# Pairing a minibinder with a β-strand of a BclA-like domain

An exposed β-strand poses a double problem for a binder. Its backbone needs hydrogen-bond partners in place of water, while the mixed polar and greasy side chains around it need neighbors of matching shape and chemistry. Here the strand belonged to a BclA C-terminal domain-containing protein from Paenibacillus, and the binder had 66 residues.

Target sequence: MADFIFVNFVLVPGEVITNGSPIRIGDGIVTQQGSAIVRNNDTELNLTQAGFYLVNYSVSNFTPGNTRIETIINLRNTNLNETLAIGPSSTVSGDTVATAASTEILQAFSGINNIFKVLNHSNNNLTEGARINLTIFKIA

Starting binder: MYSLRILLEAKNPEKAKKKIIKILGPIADTPKIEKKGKITTYIFEDIENQEKAQKAAIEVIRELLQ

Predicted structure:
Amino acid sequence: MADFIFVNFVLVPGEVITNGSPIRIGDGIVTQQGSAIVRNNDTELNLTQAGFYLVNYSVSNFTPGNTRIETIINLRNTNLNETLAIGPSSTVSGDTVATAASTEILQAFSGINNIFKVLNHSNNNLTEGARINLTIFKIA
Amino acid sequence: MYSLRILLEAKNPEKAKKKIIKILGPIADTPKIEKKGKITTYIFEDIENQEKAQKAAIEVIRELLQ
């Protein structure tokens, strides 16, 4: 059986995630199985086992700006805490609301902290009503 | 529109690239390819729908693990 995590929540009244800020994926965990994917804090997950992970996420019902949502893996065994990948995509059909969604294959490595985050780089705030949906499966 | 990102360190980078492009070429345009050290990231955008992106991701994993 695959280790997994499922995150799903809607931003509440008064909540704002500003541009450049991480989304609170650690506070929206609906269910999880196994120990390969662990909550570090409100905004970070750790991919604790080396191997390949399949990630699907979406952020929907937000006001479009530059419609980019970003996924980051940080490698901590280097002297640099660097972003390895940016995976945003959105569909904008000329409306006042948008969705950004992506599928990702991420390799996690042994001997390091494989920190997973989702950032709002949409050049706009995420506010009440925005919906976050995220699944991560360890598949190998 | 959906995207697919593949982040990995391949034992044989050219072989991995050929496999990834073979699978993704029919459903996406030329990927953006970023390298940082030994890690390569492939970014495919403008995939028609989520199901196509997910199916392609699974096929990539199967090919890379052989």

Every structure and binding effect described here was computed, not measured.

The binder's first strand paired with target T103, I105 and Q107, while its second helix lay over target F52, N56, I105 and I139. A script made each candidate from the reference, the best design so far, which was initially the starting binder. All changes were to the binder.

## The paired strand and its flanks

The first candidate was S3H/R5I/L8Q/A57I. Binder S3 had hydrogen-bonded to target S102, R5 had formed a salt bridge with target E104, and L8 and A57 had touched target Q107 and I105, respectively. Taken as a set, the changes appeared to disfavor predicted binding strongly. No reliable complex emerged, so the lost charge and the added bulk both remained suspects.

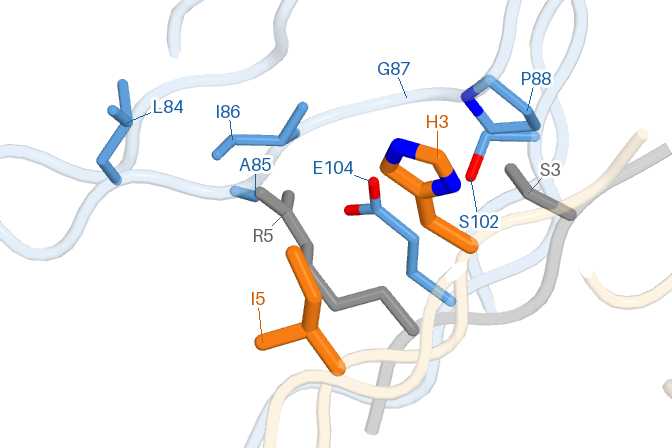
R5I and S3H near target I86, S102 and E104, with old side chains gray, new ones orange and target residues blue. Each close-up shows one of several predicted models, with close polar atoms joined by dashes; only those that persist from model to model count as bonds in the text.

In L7Q/I39L/I43V/A53T, the original L7 had rested against target L84 and L106, and I39 against target F109; I43 and A53 had made little or no contact. Against the reference, predicted binding was weaker. Q7 kept the backbone pairing but lost target L84, which L39 picked up. A polar amide may have suited this greasy patch poorly, although the helix also lost contacts.

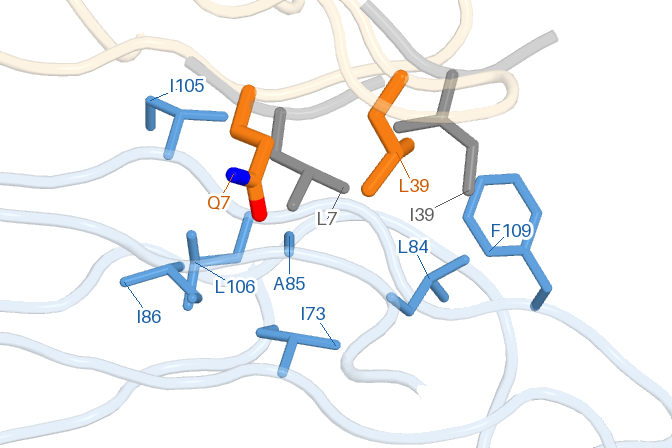
L7Q and I39L beside target L84, L106 and F109.

I58P/L65F altered the second helix, where I58 had grazed target L54 and L65 had lain against target F52 and A140. The pair left the binder about equally potent in the prediction and was not kept. F65 held target F52 but lost A140. Proline usually strains a helix, yet no net cost showed.

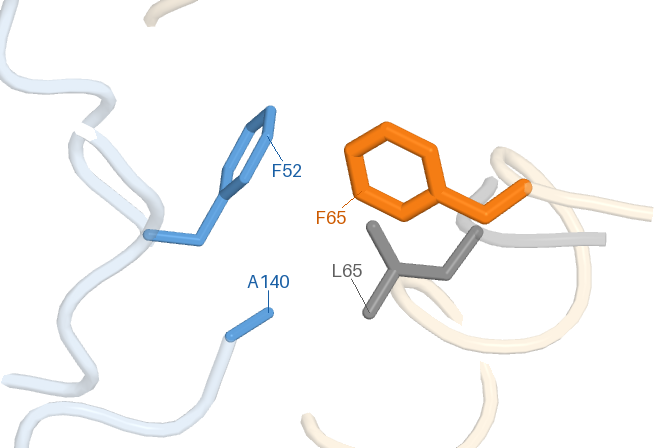
L65F beside target F52 and A140.

Next came L4H/T41N/E45L/I61L. Binder L4 had touched target T103, and I61 target I105 and I139; T41 had brushed target L84, while E45 had no steady partner. The takeaway was that predicted binding deteriorated sharply. Without a trustworthy pose, no single change could be blamed.

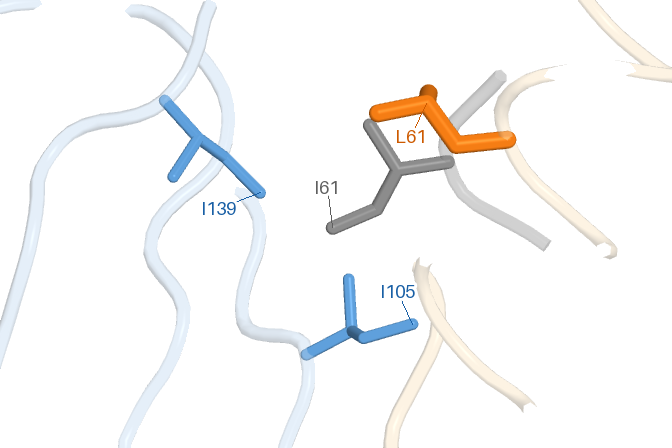
I61L, laid onto the reference's pose, with target I105 and I139.

R5Q/L8G replaced the leucine against target Q107 and the arginine that had reached target E104 and the backbone of T71 and A85. Together, they appeared to weigh heavily against predicted binding, and the complex could not be placed with confidence. Glutamine cannot form a salt bridge, and glycine makes a strand more flexible, so either could have mattered.

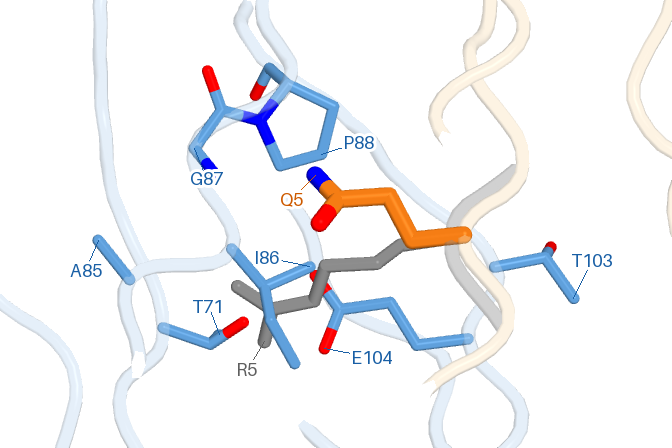
R5Q near target T71, A85 and E104.

S3N/I6L/E45Q/A57N changed the serine bonded to target S102, the noncontacting E45, and I6 and A57, which had both leaned on target I105. Relative to the reference, computed binding was far weaker, with no dependable pose. One possibility was that a larger, polar residue at binder position 57 fitted badly against that isoleucine.

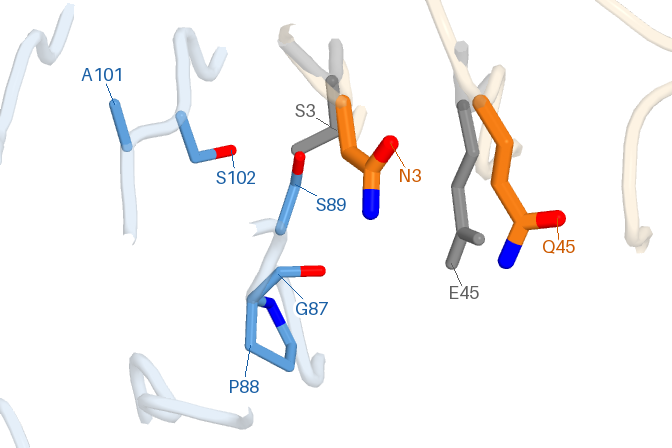
S3N and E45Q, laid onto the reference's pose, with target P88, S89 and S102.

## The hydrophobic patch and the polar rim

L7K/Q50A replaced the leucine on target L84 and L106 and a glutamine that had skimmed target N56. The prediction suggested a much less potent binder. K7 kept its backbone hydrogen bonds but engaged neither leucine, and A50 had no steady contact. A charge beside nonpolar side chains was a plausible cost.

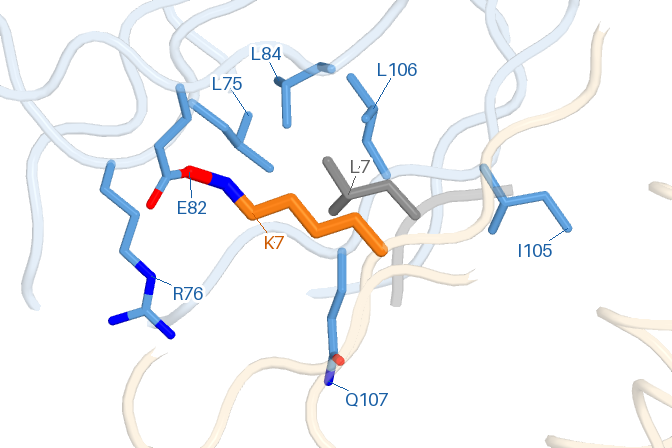
L7K near target L75, L84 and L106.

In I6V/K36E, the old I6 had touched target I105 and K36 had lain against target E82. Predicted binding held steady, and the reference stayed. V6 still reached target I105, while E36 and I39 met target L80. Valine preserved the β-branched shape that strands favor, and the lysine's charge seemed dispensable.

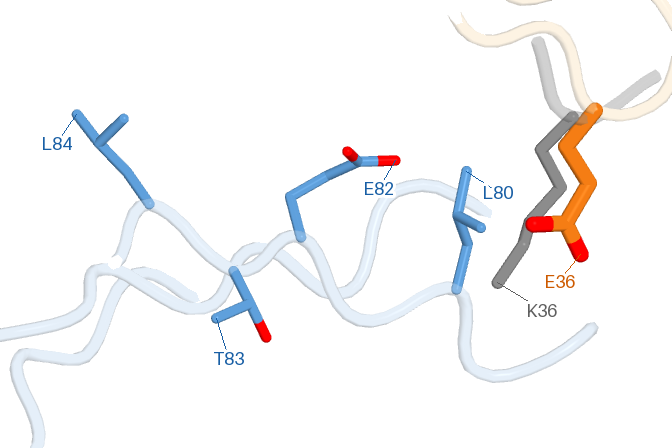
K36E near target L80, E82 and L84.

Q54T/L65Q changed the glutamine hydrogen-bonded to target N56 and the leucine covering target F52 and A140. As a pair, they appeared to disfavor modelled binding. The shorter T54 lost the hydrogen bond, although binder Q50 took it up, and Q65 left target F52. Reduced reach and a poorer nonpolar match could each have contributed.

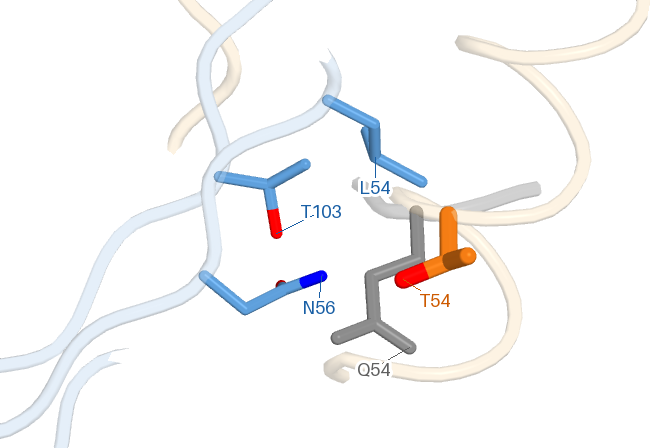
Q54T near target L54, N56 and T103.

S3N/I39M replaced the serine bonded to target S102 and the isoleucine on target F109. Compared with the reference, predicted binding was weaker. N3 kept its backbone bonds and touched target S90, and M39 added target L84, but binder V60 and L65 lost target I105 and A140, respectively. The gains may have come at the expense of the helix's fit.

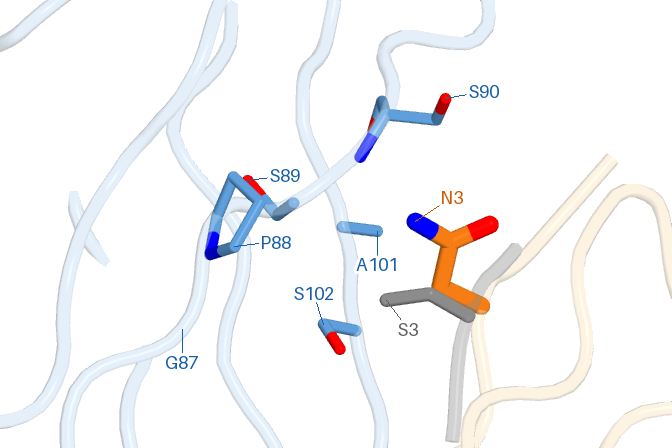
S3N near target S89, S90 and S102.

L7S/E9R/I43L/I61L involved L7 on target L84 and L106, E9 on target Q107 and F109, the noncontacting I43, and I61 on target I105 and I139. The candidate came out about equally potent in the prediction and was not adopted. S7 kept only its backbone pairing, and R9 retained the glutamate's contacts despite the opposite charge. L43 reached target P88 and L61 added target F52, perhaps offsetting the loss at position 7.

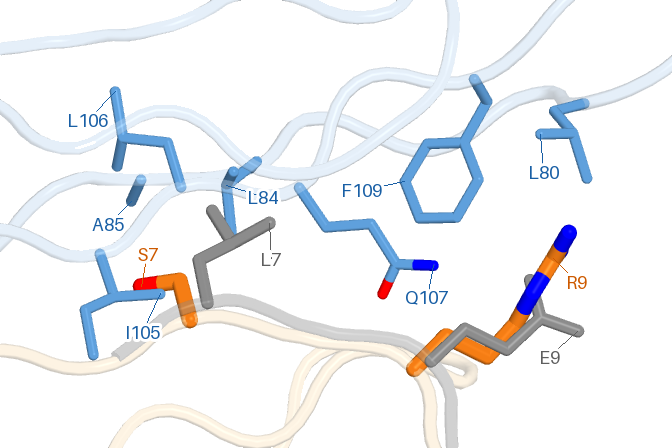
L7S and E9R near target L84, L106, Q107 and F109.

## The amino terminus and the strand's side chains

In M1Y/Y2L/I6V/V60N, the original M1 had grazed the target's S89–T91 loop, Y2 had rested on target A101, and I6 and V60 had touched target I105. The takeaway was a steep fall in predicted binding, with no credible pose. Since I6V had been tolerated earlier, suspicion fell on the terminal changes or the polar N60.

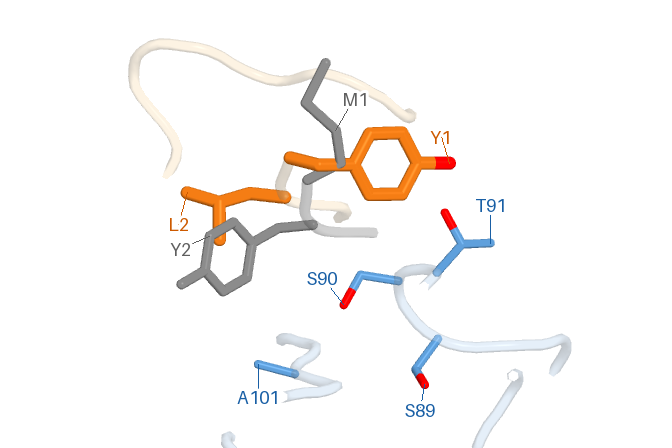
M1Y and Y2L near target S89, S90, T91 and A101.

R5A/L8V/E9I/K36R replaced the arginine bridged to target E104, along with L8 on target Q107, E9 on target F109 and K36 on target E82. Taken together, they appeared strongly unfavorable to predicted binding. A5 stayed paired but lost the salt bridge and the bonds to target T71 and A85, while V8 made only glancing contact. I9 kept its partners and R36 moved to target L84. Backbone pairing alone seemed insufficient.

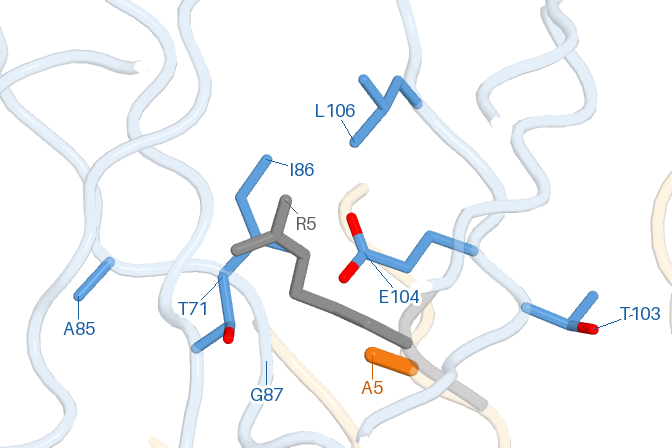
R5A near target T71, A85 and E104.

S3T/L8I changed the serine bonded to target S102 and the leucine against target Q107. Set against the reference, predicted binding was stronger, and this candidate became the new reference. T3 hydrogen-bonded to target S102 through the backbone, and I8 reached target F52 as well as Q107. Both residues were β-branched and may have steadied the strand, though their contributions could not be separated.

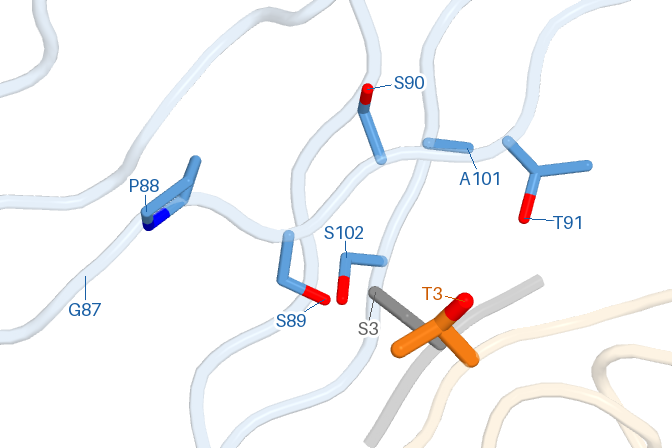
S3T near target S89, A101 and S102.

M1Y/L7V was built on that design, in which M1 had brushed target T91 and L7 had touched target L106. The pair was predicted to render the binder much less potent. V7 kept the leucine's contacts and Y1 grazed target S90, while binder I8 lost target Q107 and R5 lost target P88. These modest shifts did not explain so large a drop.

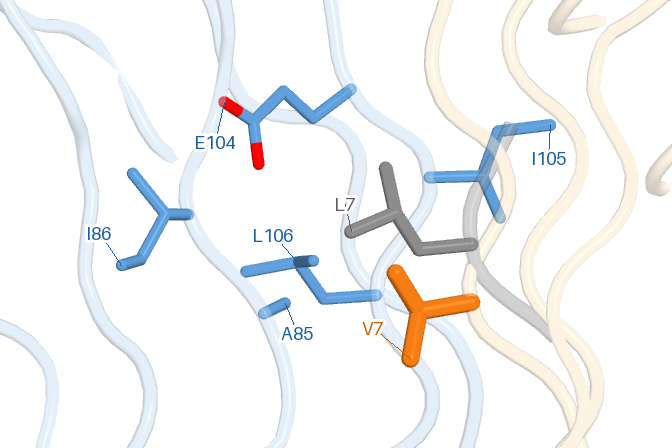
L7V near target I86, I105 and L106.

T3E/K36E replaced the threonine bonded to target S102 and T103 and a lysine then only skimming target T83. The takeaway was that computed binding deteriorated. E3 lost the backbone bonds, and binder R5 lost its salt bridge to target E104. E36 made only light contacts and had been tolerated before, making a disturbance of the strand by E3 the likelier cause.

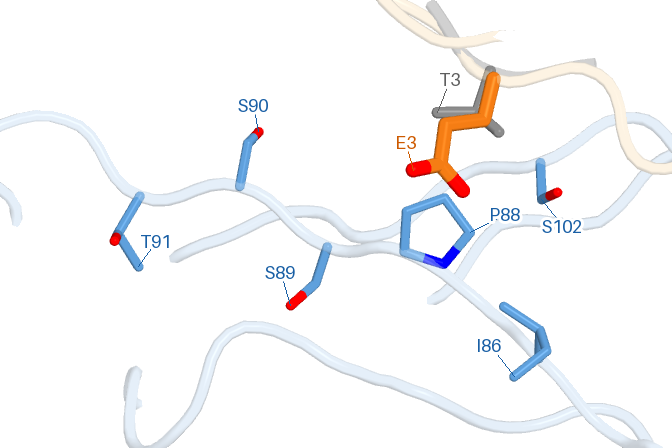
T3E near target I86, S89 and S102.

## Where strand and helix meet the target

In R5N/I8Y/Q54T/A57F, binder R5 had bridged to target E104, I8 had touched target F52 and Q107, Q54 had bonded to target N56, and A57 had faced target I105. As a group, the changes appeared to disfavor predicted binding severely, leaving no convincing pose. Shortened polar side chains or crowding by the new rings could have been responsible.

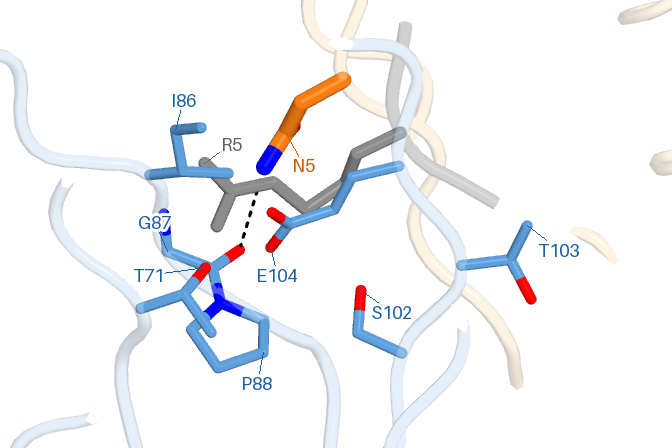
R5N near target T71, I86 and E104.

L7Y/I43L/N49D/I61L changed L7 on target L106, I61 on target F52, I105 and I139, and two residues without steady contacts. Versus the reference, modelled binding was stronger, and the candidate took its place. Y7 spread across target I73, L75, L84, I86 and L106, and L61 added target L54; L43 merely brushed target P88, and D49 stayed clear. I43L/I61L had also appeared in a neutral candidate with S7, suggesting, without proving, that the ring's broad coverage mattered.

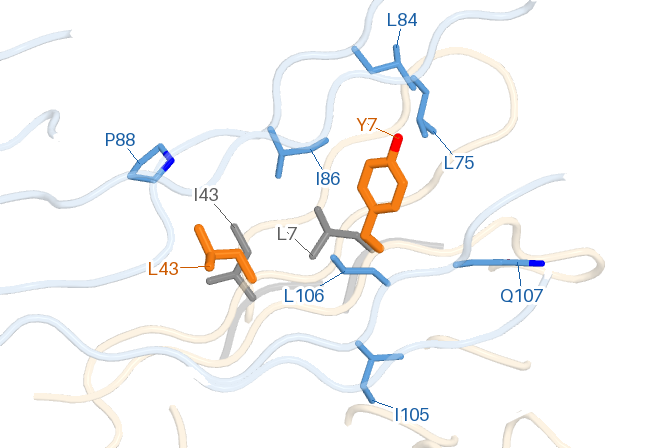
L7Y and I43L near target L75, L84, I86, P88 and L106.

In L4T/T41R/A57T/L65Y, binder L4 had grazed target S102 and T103, T41 had grazed target I86, A57 had touched target I105, and L65 had covered target F52 and A140. The prediction pointed to a far less potent binder with no reliable pose. Crowding at position 57 was again plausible, though the other changes could have contributed.

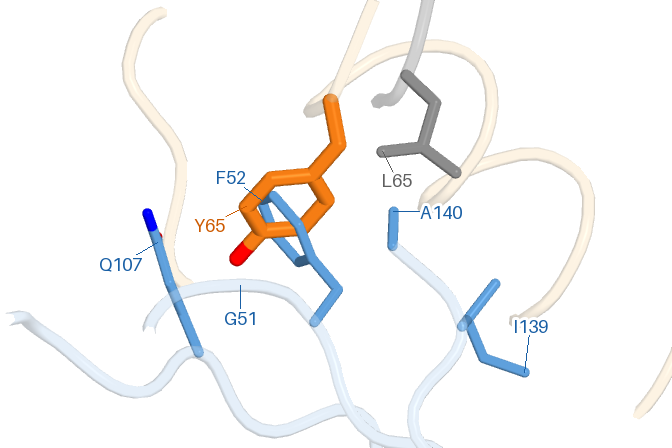
L65Y, laid onto the reference's pose, with target F52, I139 and A140.

## The whole interface

The best design carried S3T/L8I and L7Y/I43L/N49D/I61L. Its predicted binding was far better than the starting binder's, and its interface was modelled with confidence.

Final binder: MYTLRIYIEAKNPEKAKKKIIKILGPIADTPKIEKKGKITTYLFEDIEDQEKAQKAAIEVLRELLQ

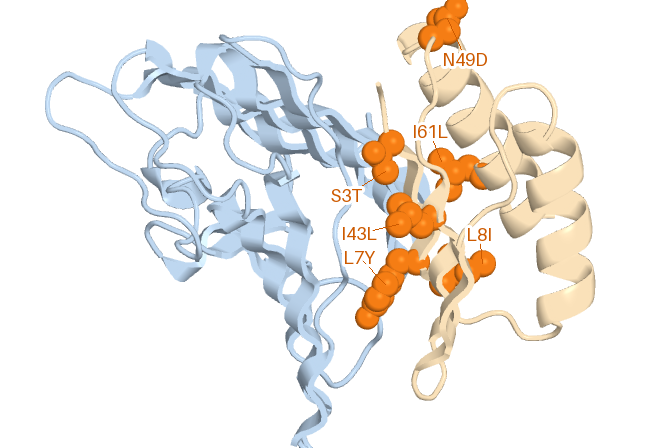
The final complex, with the target pale blue, the binder pale orange and side chains that differ from the start as orange spheres.

The predictions favored a binder strand paired along target A101–Q107, with β-branched threonine and isoleucine at positions 3 and 8 and a tyrosine at 7 covering the hydrophobic patch around target L84 and L106. They also favored keeping binder R5, long and positive enough to reach target E104. Every candidate replacing it fared far worse, although each also changed position 8.

On the helix, the favored pattern was a small alanine at 57 and nonpolar residues at 60, 61 and 65, covering target I105, F52 and I139, with binder Q54 hydrogen-bonding to target N56. Charge at binder positions 9 and 36 seemed to matter less.

Because changes always came in groups, the warnings were inferences too. The predictions argued against glutamate or asparagine at binder position 3, lysine or glutamine at 7, anything larger than alanine at 57, and polar replacements on the helix's hydrophobic face.